An arginine on a strand of the target, followed by two phenylalanines, marks the site where this antibody Fv sits. The target is a predicted nucleic-acid-binding protein (DUF448 domain) from Campylobacter. Nothing here is measured; every structure and outcome is computed.

Target: MNKFHKPIRMCVVCKGRFFQKELFKFGSINGEITPNPKNIRSFYICNECINKDKKDLKKPLSRFSKNSVNLKEMLANG

Starting design: VH: QVQLVQSGAEVKKPGSSVKVSCKASGGTHNRYIVHWVRQAPGQGLEWMGIISMTSGETYYNQRFKGRVTITADESTSTAYMELSSLRSEDTAVYYCAREDQGVGAPTAMSVWGQGTLVTVSS VL: DIVMTQTPLSLSVTPGQPASISCRSSQSLLDDTGETELHWYLQKPGQSPQLLIYEVSNRFSGVPDRFSGSGSGTDFTLKISRVEAEDVGVYYCMQSVDLPVTFGQGTKLEIK

Co-folded model of the target and the binder:
């Protein structure tokens, strides 16, 4: 029963609450962020925060990645 | 300052429908959720559902058994709540309320409309 | 659904005296980010509800500092250090960690 999905998730960057389909899904393996993960714990980021410069994303994403990332480039290349 | 202005009071017959509007003014963005909450006379608050103003996605309280439809008109910053198959126990004040998304805002309904009295009588 | 239980359901307070309202939830209100999604509203007579306290203990803009919130897990408290005549109304706790959003029954505060 506790496997039911939540229709509302929080963006880990801005902490706003959004419907899950409004969010981009990520995971982290060994300090590397990967889009659309399978079989690992997911976190979510909203569209506005996807477009932030990597300097603005460093602190909010520090628990998932040790390096600055450009999320928009990551999604475009994947 | 954001304000939510709702449509005026309505008197309805059982079996009919009502559509209440909720227009946002004074805001600078559309990244928010509109909640609908009702309050029968002398009673507490009852949550009815939500809509995302950016995507149009909705979620309804199942206690209303599909009688509630929530929509939005993005171009006018207006949300609507329609309640069908009205009964006398649907007599209540209907509120819209706004929860802002993603800018350090409270994760709570921080702005409320003035309320719309809907009276259902034969 | 998460059940929110308020006590007392009614309070009568002499002006200048403290008041305390309890809210208990049927399960933890902790979200995925470590925030506790417990909020307090006041509905003054004839008015719409207004946000007082969000996320347990944060006062909303314009709320006097005589209002404070505390608690963790499933037990939460709203305190008014010195009740004033303008504090009359019904107080609701609310959880927003899961849908449907649910409110406590309300606590009516009156002045003696």
């Amino acid at each position: 029963m506790n496997k039911f999905h939540k229709p509302i998730r929080m963006c880990v960057v801005c902490k706003g609450r959004f419907f899950q389909k409004e969010l981009f899904k990520f995971g982290s393996i060994n300090g590397e962020i990967t889009p659309n993960p399978k079989n690992i714990r997911s976190f979510y980021i909203c569209n506005e925060c996807i477009n932030k410069d990597k300097k603005d994303l460093k602190k909010p994403l520090s628990r998932f990645s040790k390096n600055s990332v450009n999320l928009k480039e990551m999604l475009a290349n994947g | 300052q954001v304000q939510l202005v709702q449509s005026g009071a309505e008197v309805k017959k059982p079996g009919s429908s009502v559509k209440v509007s909720c227009k946002a003014s004074g805001g600078t963005h559309n990244r928010y959720i509109v909640h609908w909450v009702r309050q029968a006379p002398g009673q507490g608050l009852e949550w009815m559902g939500i809509i995302s103003m950016t995507s149009g996605e909705t979620y309804y309280n199942q206690r209303f058994k599909g009688r509630v439809t929530i929509t939005a008109d993005e171009s006018t910053s207006t949300a609507y709540m329609e309640l069908s198959s009205l009964r006398s126990e649907d007599t209540a004040v209907y509120y819209c309320a706004r929860e802002d998304q993603g800018v350090g805002a409270p994760t709570a309904m921080s702005v409320w409309g003035q309320g719309t009295l809907v009276t259902v009588s034969s | 659904d998460i059940v929110m239980t308020q006590t007392p359901l009614s309070l009568s307070v002499t002006p200048g005296q403290p008041a305390s309202i309890s809210c208990r939830s049927s399960q933890s209100l902790l979200d995925d980010t470590g925030e506790t999604e417990l909020h307090w509203y006041l509905q003054k007579p004839g008015q719409s509800p207004q946000l007082l306290i969000y996320e347990v203990s944060n006062r909303f803009s314009g709320v006097p500092d005589r209002f404070s919130g505390s608690g963790s897990g499933t037990d939460f408290t709203l305190k008014i250090s010195r009740v004033e005549a303008e504090d009359v109304g019904v107080y609701y706790c609310m959880q927003s960690v899961d849908l449907p959003v649910t409110f406590g029954q309300g606590t009516k505060l009156e002045i003696k």

HC and LC mark the antibody's heavy and light chain residues, numbered sequentially along each chain. Residues without a chain label belong to the target.

## HC Thr58 to Val

Predicted binding remains comparable after swapping HC Thr58 to Val in CDR-H2. Both similarly sized side chains only graze Phe19, so the hydroxyl seems dispensable. The starting design remains the baseline, the best so far.

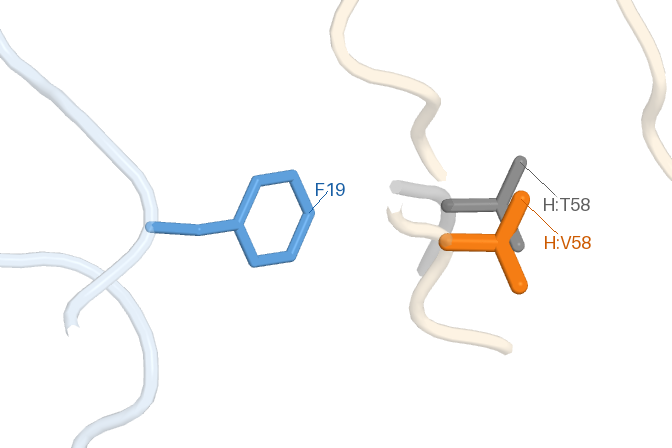
HC Thr58 to Val beside Phe19, with the old side chain gray, the new one orange and the target blue. These views use one predicted model apiece and draw its polar contacts as dashes; the discussion ignores those that don't recur across predictions.

## LC Asp98 to Arg

The computed verdict on LC Asp98 to Arg is detrimental. This CDR-L3 aspartate has no consistent target contact in the baseline, yet the variant cannot be placed reliably. Repulsion from nearby Lys6 is one possible cause.

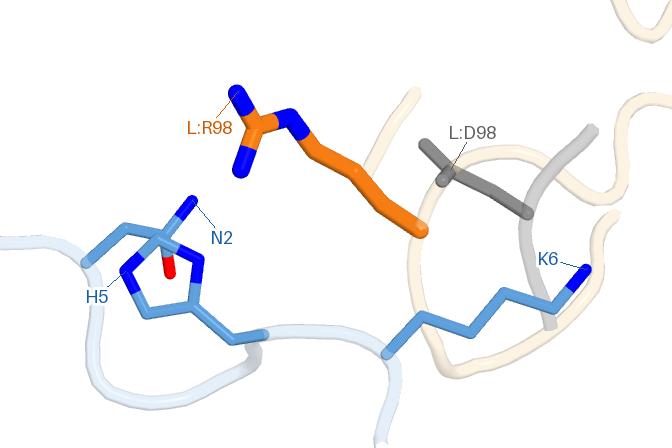
LC Asp98 to Arg with Asn2, His5 and Lys6.

## LC Ser96 to Thr

The LC Ser96 to Thr variant is predicted to bind worse. In CDR-L3, serine hydrogen-bonds to Arg17 through both backbone and side chain. Threonine leaves the binding mode uncertain, perhaps because its extra methyl crowds the arginine.

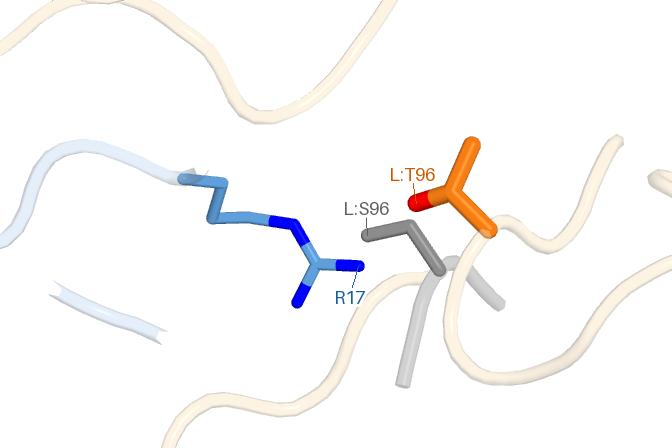
LC Ser96 to Thr beside Arg17.

## LC Thr33 to Leu

Swapping LC Thr33 to Leu brings a predicted gain in complex formation. Threonine in CDR-L1 touches only Met10, whereas leucine also reaches Val12 and Lys15, probably burying more nonpolar surface. HC Thr107 loses its backbone hydrogen bond to Arg17. LC Glu35 gains a salt bridge to Lys15, though that also appears with HC Thr58 to Val, without benefit. This variant becomes the baseline.

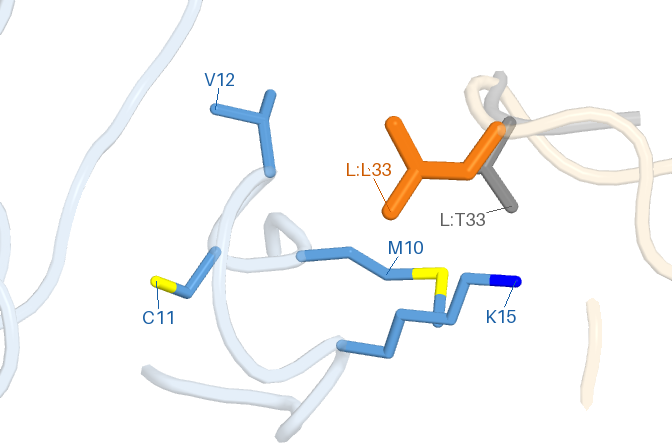
LC Thr33 to Leu among Met10, Cys11, Val12 and Lys15.

## HC Glu57 to Asp

In the HC Glu57 to Asp mutant, modelled binding is diminished. Either CDR-H2 acid rests against Phe19 and pairs with Lys21, and aspartate adds packing against that lysine. However, its charge lies close to Glu22, and repulsion plausibly outweighs the added contact.

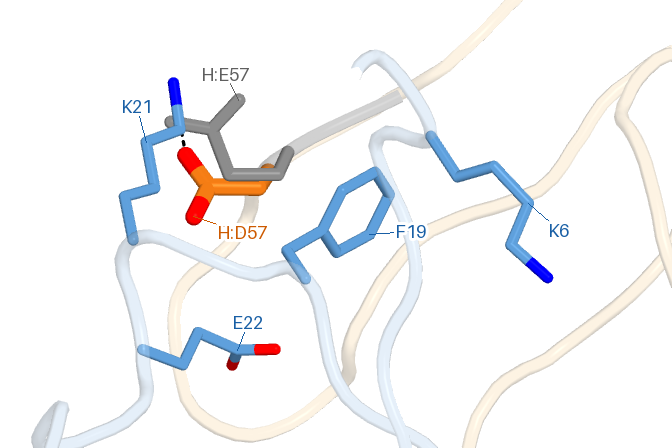
HC Glu57 to Asp with Lys6, Phe19, Lys21 and Glu22.

## HC Ile50 to Trp

HC Ile50 to Trp is expected to impair binding severely. The CDR-H2 isoleucine fits against Ile8 and Phe19, while tryptophan yields no convincing complex. The patch is hydrophobic but probably too confined for an indole.

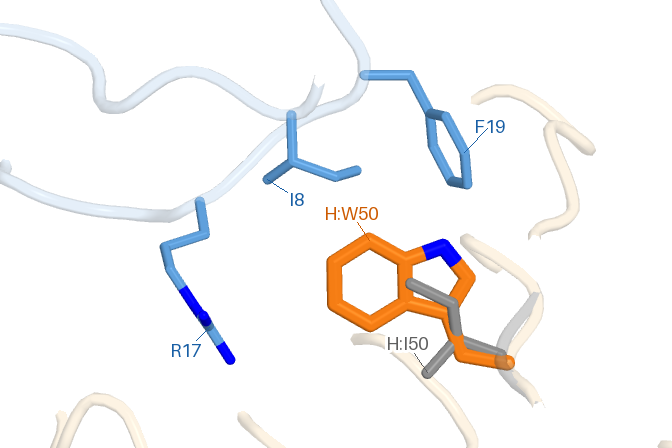
HC Ile50 to Trp, overlaid on the baseline pose, with Ile8, Arg17 and Phe19.

## HC Arg31 to Tyr

Predicted binding deteriorates sharply after swapping HC Arg31 to Tyr. This CDR-H1 arginine lies against Phe18 and Glu48, forming a salt bridge with the latter. The variant has no dependable placement, suggesting that a neutral ring cannot replace the flexible, charged side chain.

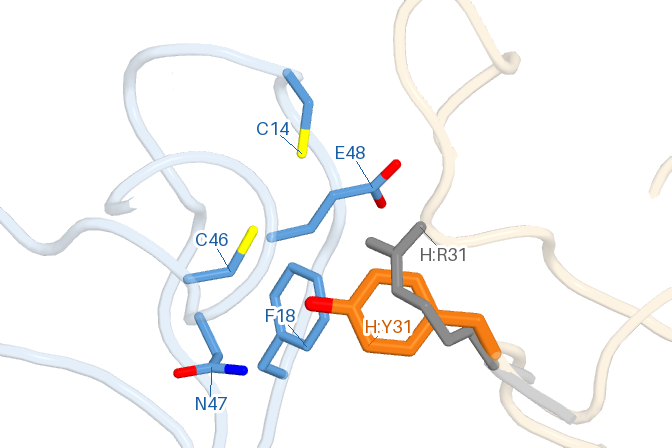
HC Arg31 to Tyr near Cys14, Phe18, Cys46, Asn47 and Glu48.

## HC Gln101 to Trp

The computed verdict on HC Gln101 to Trp is strongly detrimental. From CDR-H3, glutamine hydrogen-bonds to the Arg17 backbone and leans on Phe18. With tryptophan the complex is poorly defined; the rigid ring probably cannot reproduce the amide's bonding geometry.

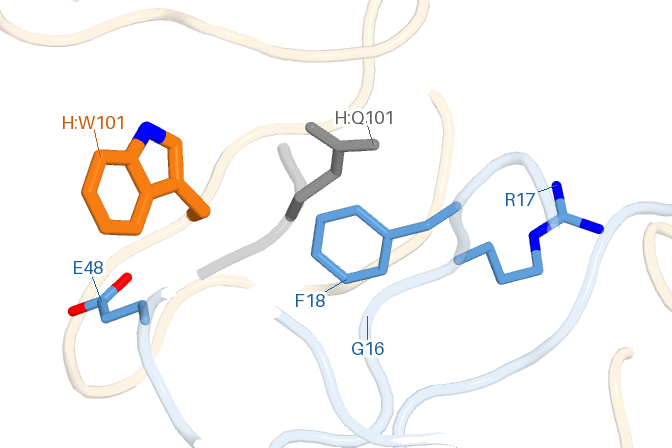
HC Gln101 to Trp, overlaid on the baseline pose, with Gly16, Arg17, Phe18 and Glu48.

## HC Glu99 to Phe

The HC Glu99 to Phe variant is predicted to bind far worse. The CDR-H3 glutamate forms a salt bridge with Arg17, and no reliable arrangement emerges with phenylalanine. Replacing the arginine's countercharge with nonpolar bulk is the likely cost.

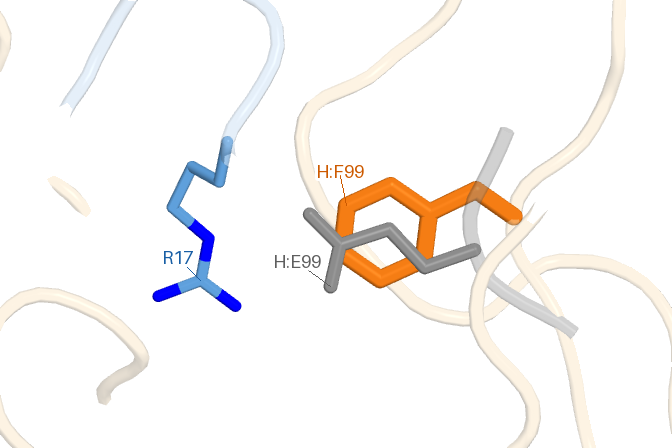
HC Glu99 to Phe, overlaid on the baseline pose, beside Arg17.

## LC Glu37 to Leu

For complex formation, the modelled consequence of LC Glu37 to Leu is a gain. The CDR-L1 glutamate only brushes Met10, and leucine only brushes Met10 and Arg17, so direct contacts do not explain the result. Leucine may simply be cheaper to shield from water. The swap joins LC Leu33 in the baseline.

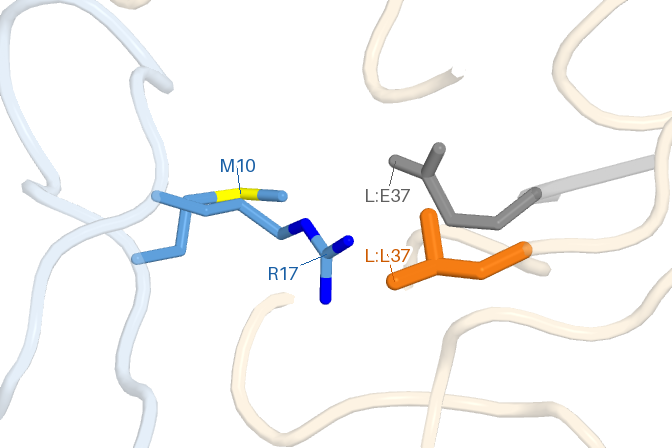
LC Glu37 to Leu near Met10 and Arg17.

## HC Ser55 to Asn

The HC Ser55 to Asn mutant shows diminished predicted binding. Serine in CDR-H2 both touches Glu22 and hydrogen-bonds to it, while asparagine keeps the contact but loses the bond. The short hydroxyl appears better placed than the longer amide.

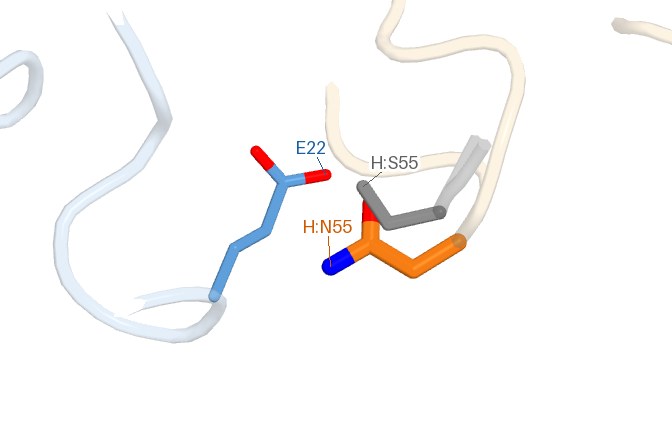
HC Ser55 to Asn beside Glu22.

## HC Val103 to Tyr

HC Val103 to Tyr is a predicted improvement. Valine in CDR-H3 contacts only Cys14. Tyrosine keeps that contact, adds a backbone-to-backbone hydrogen bond there, and lies against Glu48 and Lys52, hydrogen-bonding to both. Its ring supplies reach, and its hydroxyl can both donate and accept, which probably suits this acid and base pair. The swap enters the baseline.

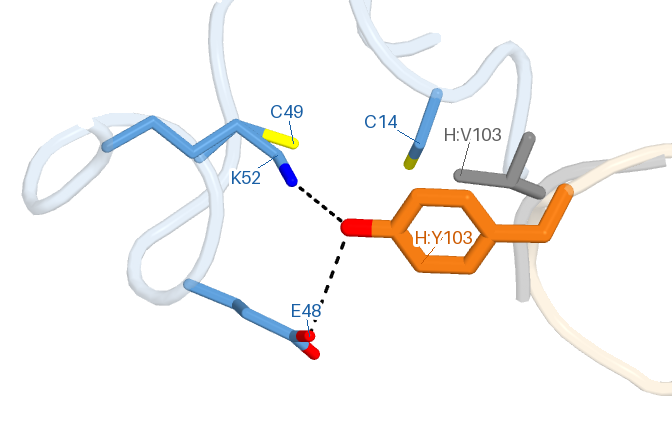
HC Val103 to Tyr with Cys14, Glu48, Cys49 and Lys52.

## HC Met109 to Leu

Computed binding deteriorates greatly after swapping HC Met109 to Leu. Neither CDR-H3 residue holds a lasting target contact. Elsewhere, HC Tyr103 loses its packing and hydrogen bond with Glu48, while HC Glu57 gains packing against Lys21. The effect seems indirect: methionine may support the loop's shape in a way that branched leucine cannot.

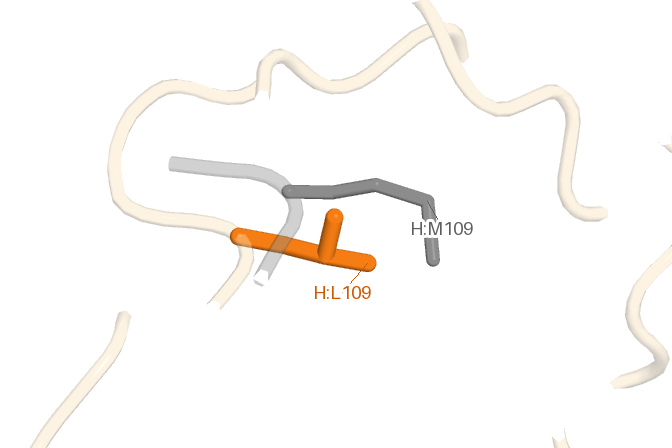
HC Met109 to Leu, with no target residue close enough to draw.

## LC Leu33 to His

The predicted verdict on LC Leu33 to His is detrimental. In the current baseline, leucine spans Met10 and Val12. Histidine, like the original threonine, contacts only Met10, supporting the inference that nonpolar coverage of Val12 matters.

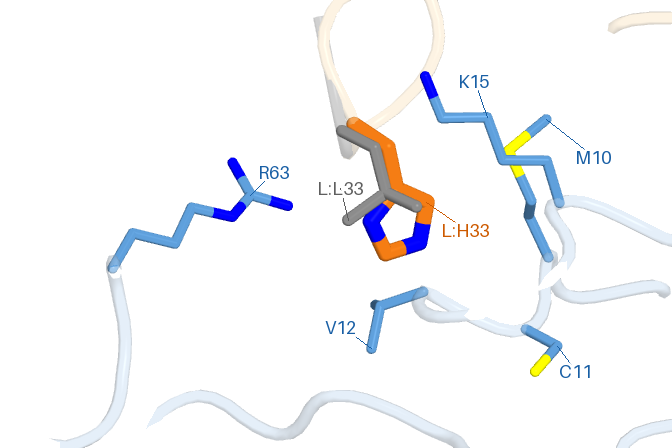
LC Leu33 to His among Met10, Cys11, Val12, Lys15 and Arg63.

## HC Gln101 to Ile

The HC Gln101 to Ile variant is expected to bind far worse. Isoleucine has no polar group to replace glutamine's bond to the Arg17 backbone beside Phe18, and the variant finds no trustworthy placement. Since tryptophan fares similarly, the missing amide is a likelier explanation than size alone.

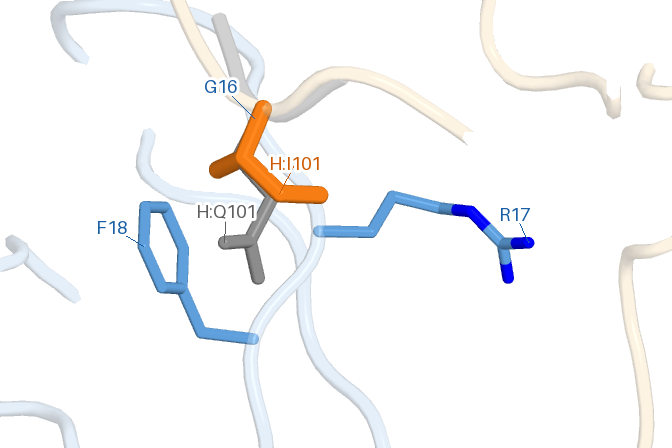
HC Gln101 to Ile, overlaid on the baseline pose, with Gly16, Arg17 and Phe18.

## What the target wants

The best design carries LC Thr33 to Leu, LC Glu37 to Leu and HC Val103 to Tyr. Its predicted binding ranks far above that of the start, with moderate confidence in the modelled interface.

Final design: VH: QVQLVQSGAEVKKPGSSVKVSCKASGGTHNRYIVHWVRQAPGQGLEWMGIISMTSGETYYNQRFKGRVTITADESTSTAYMELSSLRSEDTAVYYCAREDQGYGAPTAMSVWGQGTLVTVSS VL: DIVMTQTPLSLSVTPGQPASISCRSSQSLLDDLGETLLHWYLQKPGQSPQLLIYEVSNRFSGVPDRFSGSGSGTDFTLKISRVEAEDVGVYYCMQSVDLPVTFGQGTKLEIK

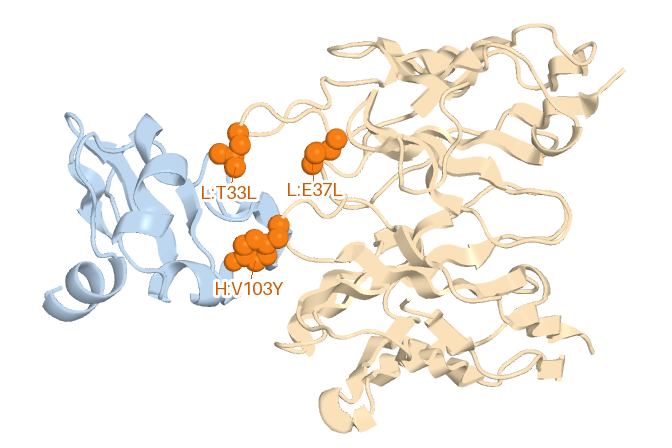
The final complex, with the target pale blue, the binder pale orange and the swapped side chains as orange spheres.

The predictions favor closely fitted polar partners around Arg17: an acid at HC 99, glutamine at HC 101 and a small serine at LC 96. Around Phe19 they favor a modest aliphatic residue at HC 50, with HC Ser52 and HC Tyr59 supplying further, untested contacts. Glutamate at HC 57 suits Lys21, and a short hydroxyl at HC 55 suits Glu22.

Near Glu48, the models prefer arginine at HC 31 and tyrosine at HC 103, which also reaches Lys52. Near Met10, they prefer leucine at both LC 33 and LC 37.

They disfavor extra bulk at HC 50 or LC 96, hydrophobic replacements for the partners of Arg17, and like charges brought together. They also favor keeping HC Met109 and LC Asp98, which pairs with Lys6 in the final model. A residue with no obvious target contact is not necessarily free to change.